User: The target is a YolD-like family protein from the Bacillus cereus group.

Target sequence: MIQEQNKIKKPLLDQQQLEEIGRILNQSLCREEIHISYYRQGYIHHEMVTVIKIDQYTREVITTDAFRNRSIFTIGEIVDCCLEK

Starting minibinder: SVAAVRRKKDAQFREVAKVLEIDKELAVRLLNETFHSARAELVSIYNRTKSKREKREARRLGKRYVMRWYRLLKEAEQ

Structure prediction before any mutation:
């Protein structure tokens, strides 16, 4: 039985936050894994991914993970990125 | 097995949470060691198994540990 959980509104990011996310995505392109937080269907989700392509026209980020799963995020879904130390 | 990894790593993550109350720097080191070890074991299982069910279990547990790692890391920064 799935218990109802409180959904949240999509976090609003200021321009500095958006620029930092873009910097990390580009810095990590085809390199080290990053932690990514994204908003989807009322919740914040978390994954460790390697960015393999950033499509500026479609505004999509194409990734793969350690389990060889490909995931596509829109830039608008991403609420935080950080490099794992 | 995935179940064996879960039993071992769940206990290790609980210990990290306890250490966090005492020594944040040590807790973060243990957290990262536990997380990387857990992912390495689950990826190894994922790559070796022929079971589609076991592959799904390894992936799901891996995602659970990413979330747990993140939550403990943010708690340590408080």
């Amino acid at each position: 039985m799935i218990q109802e959980q409180n959904k949240i509104k999509k976090p609003l990011l200021d321009q500095q936050q958006l620029e930092e996310i873009g910097r990390i995505l580009n810095q990590s392109l085809c390199r080290e894994e990053i932690h990514i937080s994204y908003y989807r269907q009322g919740y914040i989700h978390h994954e460790m991914v390697t960015v393999i392509k950033i499509d500026q026209y479609t505004r999509e980020v194409i990734t793969t993970d350690a389990f060889r799963n490909r995931s596509i995020f829109t830039i608008g879904e991403i609420v935080d990125c950080c490099l794992e130390k | 097995s995935v179940a064996a990894v879960r039993r071992k790593k769940d206990a290790q993550f609980r210990e990290v949470a306890k250490v966090l109350e005492i020594d944040k720097e040590l807790a973060v080191r243990l957290l990262n060691e536990t997380f990387h070890s857990a992912r390495a074991e689950l990826v190894s299982i994922y790559n070796r198994t022929k079971s589609k069910r076991e592959k799904r279990e390894a992936r799901r547990l891996g995602k659970r540990y990413v979330m747990r790692w993140y939550r403990l890391l943010k708690e340590a920064e408080q």

Advisor: All structures and binding effects discussed here are computed, not measured.

User: Is binding lower or higher with glutamine in place of the binder's Arg39 and leucine in place of its Lys63?

Advisor: Far lower, by prediction, so the starting design remains the running best. Arg39, on helix 2, forms a salt bridge with target Glu33 and rests against Met48, while Lys63, on helix 3, pairs with target Glu47. The mutant loses both charges and cannot be placed reliably, leaving each mutation's share unclear.

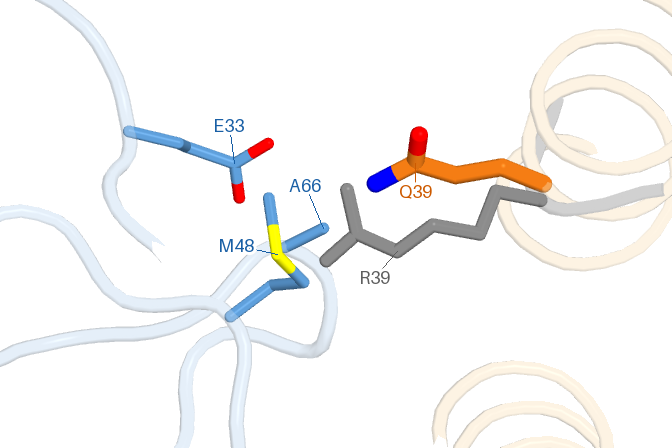
Glutamine (orange) in place of Arg39 (gray), overlaid on the earlier pose, with target Glu33, Met48 and Ala66 (blue). Dashes in these pictures mark polar contacts in a single prediction; only those that persist from model to model count as bonds in the text.

User: Where does the mutant with tyrosine in place of Phe35 stand against the running best?

Advisor: Ahead in predicted binding, and Tyr35 is carried forward. Either ring on helix 2 lies against target Met48, so the benefit may be indirect. Binder Arg39 shifts its packing from Met48 to Glu33 and Ala66, and binder Glu77 gains a salt bridge to Lys85, although binder Tyr46 loses its hydrogen bond to the Phe67 backbone.

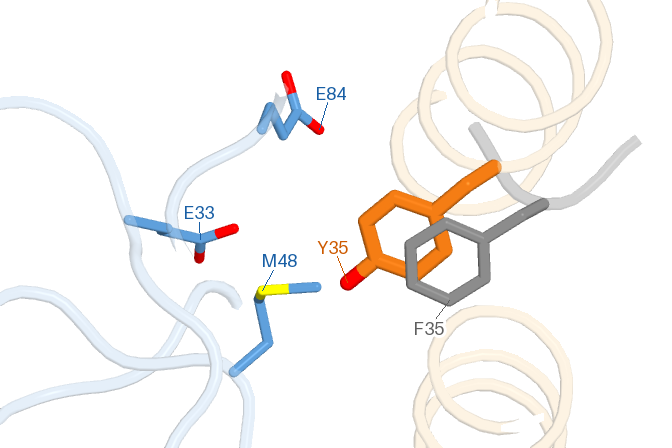
Tyrosine in place of Phe35, with target Glu33, Met48 and Glu84.

User: Is glutamine in place of Arg39, alone, expected to keep, gain or lose binding?

Advisor: It is expected to keep it, and the running best stands. Glutamine gives up arginine's contacts with target Glu33 and Ala66 and only grazes Phe67, which suggests that this salt bridge is dispensable.

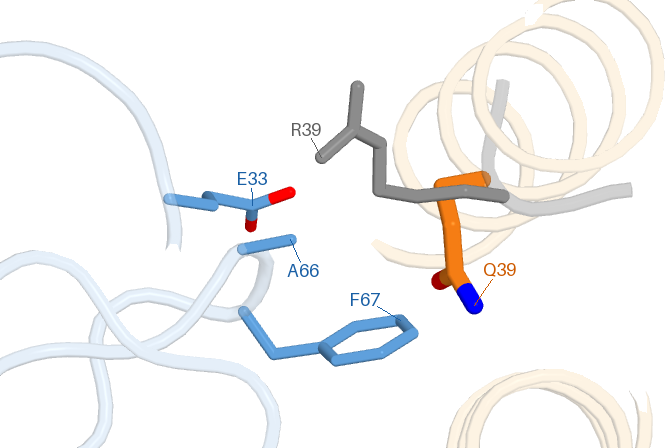
Glutamine in place of Arg39, with target Glu33, Ala66 and Phe67.

User: Do histidine in place of Arg39 and glutamine in place of Arg59 make a stronger binder or a weaker one?

Advisor: A weaker one, as modelled, so neither is kept. His39 merely brushes target Glu33, Ala66 and Phe67, without the salt bridge. On helix 3, Gln59 retains arginine's contact with target Phe67 but loses Asn69. Either change could be responsible.

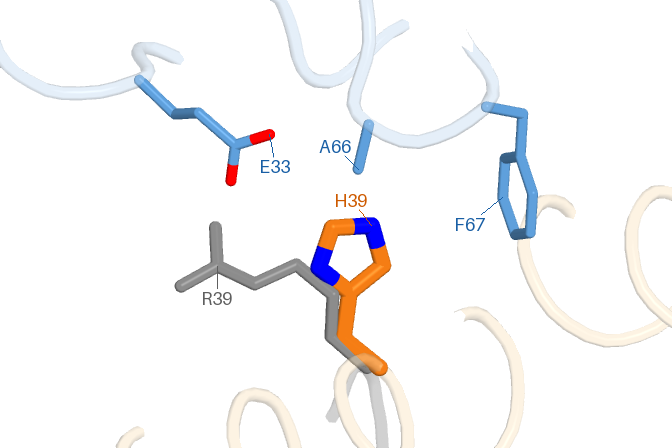
Histidine in place of Arg39, with target Glu33, Ala66 and Phe67.

User: Does lysine in place of Arg39 do anything to binding?

Advisor: Not really; it is predicted to be neutral, and arginine stays. Lysine, also long and positive, reproduces both the salt bridge to target Glu33 and the packing against Ala66.

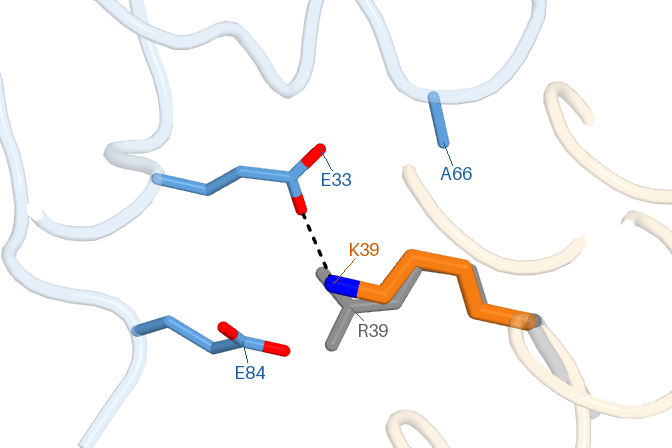
Lysine in place of Arg39, with target Glu33, Ala66 and Glu84.

User: Consider arginine in place of Lys63. Does it raise, lower or preserve binding?

Advisor: It preserves computed binding, so the running best is unchanged. Both side chains pair with target Glu47, which seems to accept either positive group.

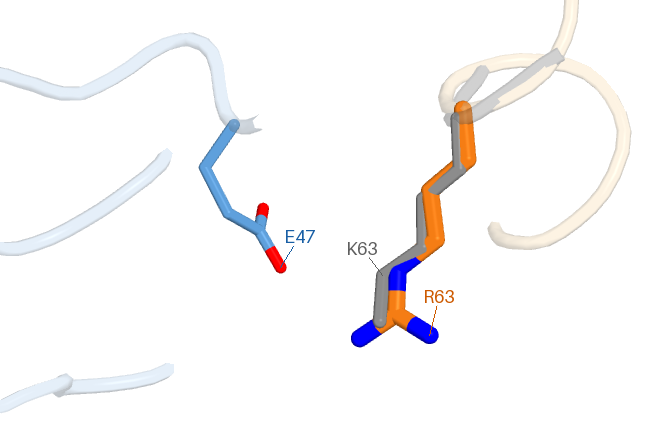
Arginine in place of Lys63, with target Glu47.

User: Is binding lower or higher with aspartate in place of the binder's Asn47?

Advisor: Higher, by prediction, and Asp47 is adopted. The asparagine on helix 2 has no lasting contact with the target. Aspartate is similar in size but negative, and its new salt bridge to target Arg68 probably explains the gain.

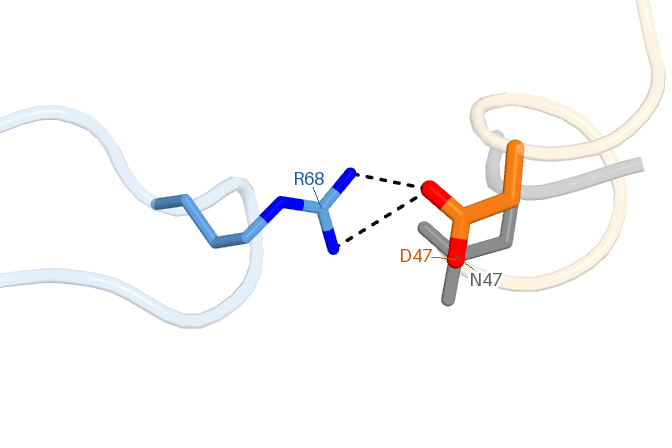
Aspartate in place of Asn47, with target Arg68.

User: Where does a mutant with phenylalanine in place of both Tyr35 and Arg59 stand?

Advisor: Far behind the running best in predicted binding, so it is dropped. Position 35 still meets target Met48 and position 59 still meets Phe67, so the contacts don't explain the fall. The mutant undoes an earlier gain and removes a charge, and both may matter.

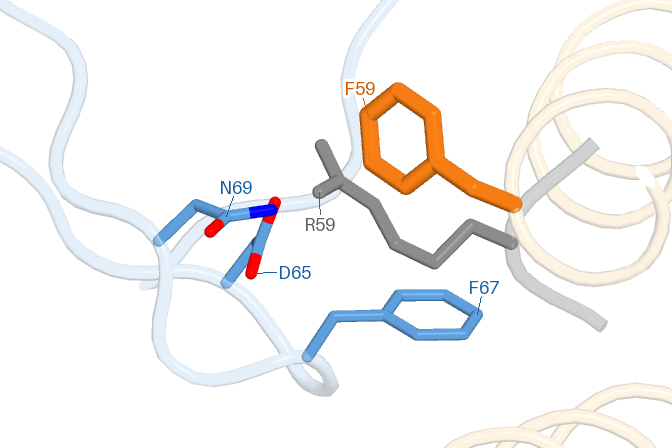
Phenylalanine in place of Arg59, with target Asp65, Phe67 and Asn69.

User: Should threonine in place of Val66 keep, gain or lose binding?

Advisor: It is expected to lose binding, and valine stays. Both residues sit on helix 3 against target Glu47 and Met48. Elsewhere, binder Tyr46 regains its hydrogen bond, but binder Lys74 loses a salt bridge to Asp80, and binder Asn32 and Arg39 lose packing against Glu84 and Ala66, respectively. The cost may lie in those surrounding shifts.

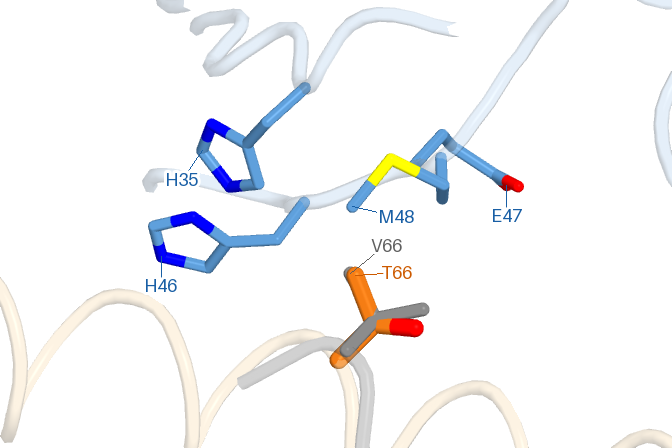
Threonine in place of Val66, with target His35, His46, Glu47 and Met48.

User: With glutamate in place of Arg39 and arginine in place of Lys63, is the binder stronger or weaker?

Advisor: Much weaker, as modelled, and the pair is discarded. The old residues bridge to target Glu33 and Glu47, whereas the mutant has no dependable bound structure. Since Arg63 alone is neutral in an earlier design, the likelier cause is Glu39, whose negative charge could repel target Glu33.

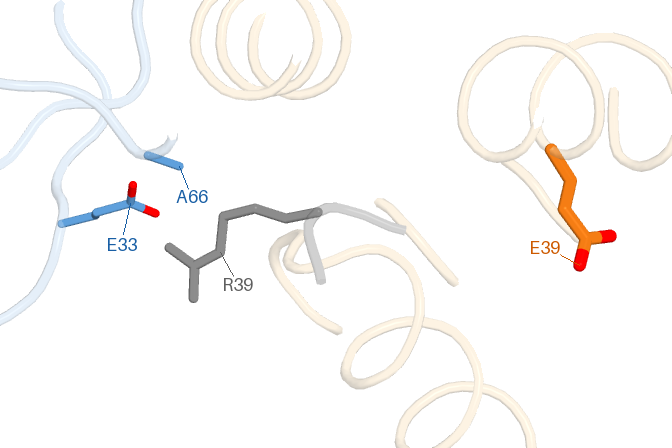
Glutamate in place of Arg39, overlaid on the earlier pose, with target Glu33 and Ala66.

User: Does combining glutamine in place of Arg39 with threonine in place of Val66 do anything to binding?

Advisor: Yes, it strengthens predicted binding, and both join the running best. Gln39 trades target Glu33 and Ala66 for a glancing touch on Phe67, while Thr66 keeps valine's contacts with Glu47 and Met48. These contacts don't account for the gain. Separately, one mutation is neutral and the other harmful, so their effects appear to depend on context.

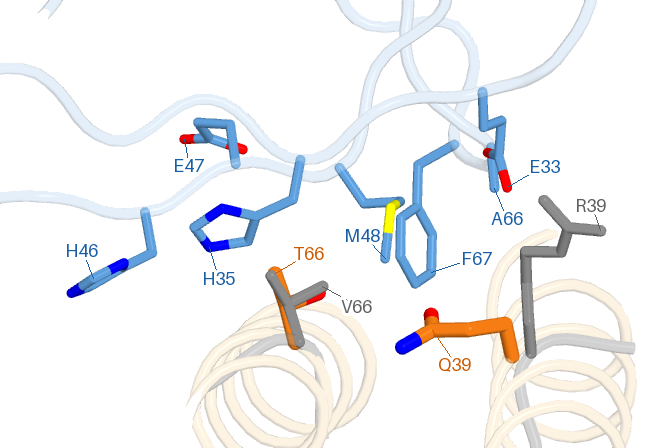
Threonine in place of Val66 and glutamine in place of Arg39, with target residues including Glu33, Glu47, Met48 and Phe67.

User: Consider glutamate in place of Lys63 and isoleucine in place of Thr66. Do they raise, lower or preserve binding?

Advisor: They lower computed binding and are not kept. Ile66 adds target His46 to threonine's contacts, and binder Arg59 gains a salt bridge to Asp65, but Glu63 loses the pairing with target Glu47 and finds no stable partner. The charge reversal is a plausible cause, though it is not tested alone.

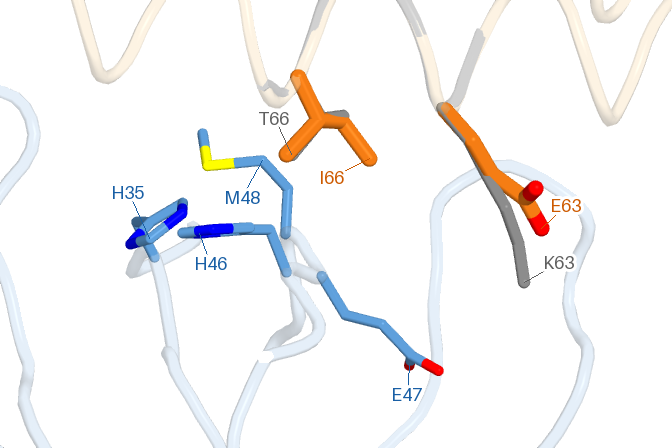
Isoleucine in place of Thr66 and glutamate in place of Lys63, with target His35, His46, Glu47 and Met48.

User: Is binding lower or higher with methionine in place of Tyr46?

Advisor: Far lower, by prediction, so tyrosine stays. Its ring on helix 2 lies against target Phe67, and the mutant finds no convincing placement. A flexible methionine probably cannot replace that broad aromatic surface.

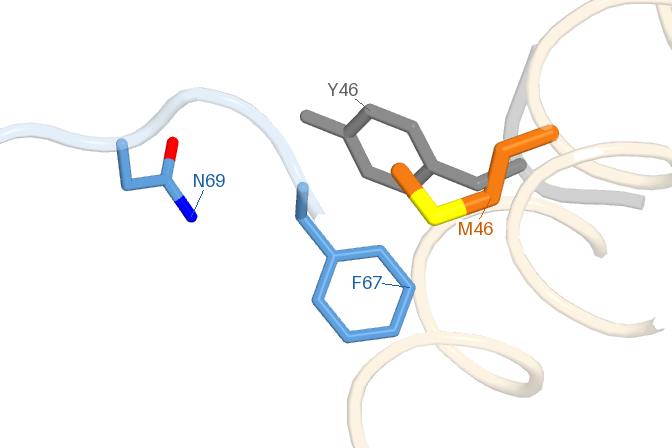
Methionine in place of Tyr46, with target Phe67 and Asn69.

User: Where do asparagine in place of His36 and tyrosine in place of Arg59 leave the design?

Advisor: Far behind in predicted binding, and the running best stands. His36, on helix 2, packs against target Glu84 and hydrogen-bonds to it, while Arg59 touches target Phe67 and Asn69. The mutant's position is too uncertain to show which contacts survive or which mutation matters more.

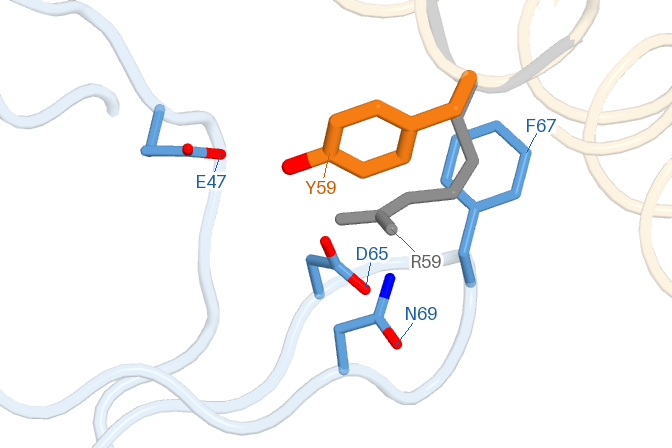
Tyrosine in place of Arg59, overlaid on the earlier pose, with target Glu47, Asp65, Phe67 and Asn69.

User: With alanine in place of Met67 and arginine in place of Trp69, should the binder keep, gain or lose binding?

Advisor: It is expected to gain binding, and both helix 3 mutations are carried forward. Ala67 still touches target His46. Of tryptophan's target partners, His35, Met48, Cys82 and Glu84, Arg69 keeps only Met48, while binder Tyr70 shifts its packing from Cys82 to Asp80. These contacts offer no clear reason for the gain, and neither mutation can be credited alone.

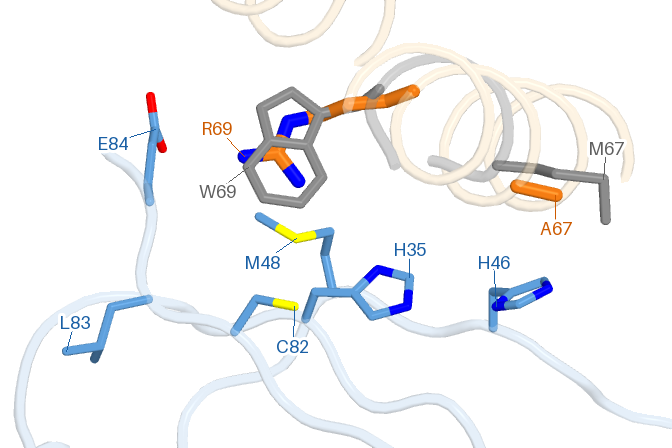
Arginine in place of Trp69 and alanine in place of Met67, with target residues including His35, His46, Met48 and Cys82.

User: Does leucine in place of Gly62 give a stronger binder or a weaker one?

Advisor: A stronger one, as modelled, and Leu62 is kept. Glycine makes no consistent contact, whereas leucine reaches from helix 3 to target Phe67. Binder Gln39 gains a hydrogen bond to Glu33 and contact with Ala66, although binder Leu42 leaves Phe67 and binder Thr66 leaves Met48. Leucine may help by covering the hydrophobic ring and steadying the helix.

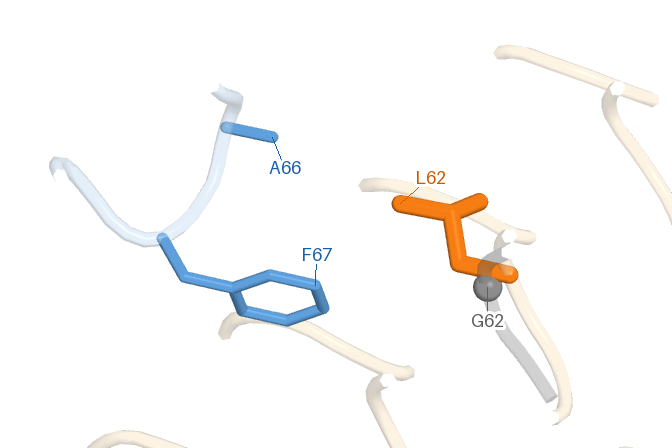
Leucine in place of Gly62, with target Ala66 and Phe67.

User: Which design is best overall?

Advisor: The one carrying Tyr35, Gln39, Asp47, Leu62, Thr66, Ala67 and Arg69. It is predicted to bind far better than the start, with a confidently modelled interface.

Final sequence: SVAAVRRKKDAQFREVAKVLEIDKELAVRLLNETYHSAQAELVSIYDRTKSKREKREARRLLKRYTARRYRLLKEAEQ

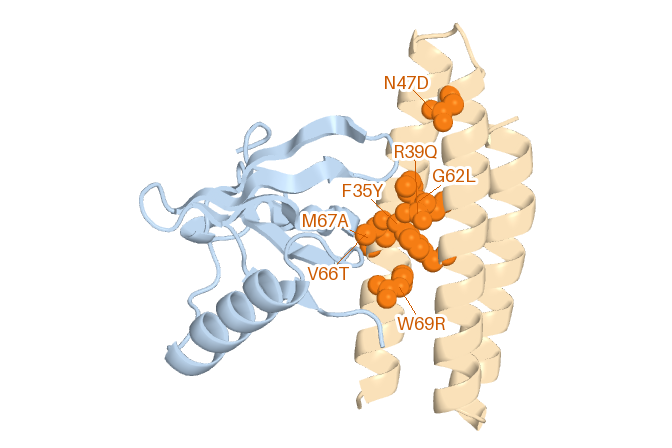
The final complex, with the target pale blue, the binder pale orange and the mutated side chains as orange spheres.

User: What does this target want from a binder?

Advisor: The predictions favor surrounding the target's loop residue Phe67 with an aromatic ring at binder position 46, hydrophobic side chains at 43 and 62, and the long Arg59. Along the target's strands, they favor binder Tyr35 against Met48, Thr66 and Ala67 against His46, and Tyr70 against His35, His46 and Asp80. Threonine at 66 comes out ahead only alongside Gln39.

They also favor complementary partners for the target's charges: a negative residue at binder position 47 for Arg68, positive ones at 63 and 74 for Glu47 and Asp80, and hydrogen bonds from binder His36 and Gln39 to Glu84 and Glu33.

The predictions argue against methionine at binder position 46. Less certainly, because these changes come only in pairs, they also argue against negative charges at 39 or 63 and against replacing His36 or Arg59.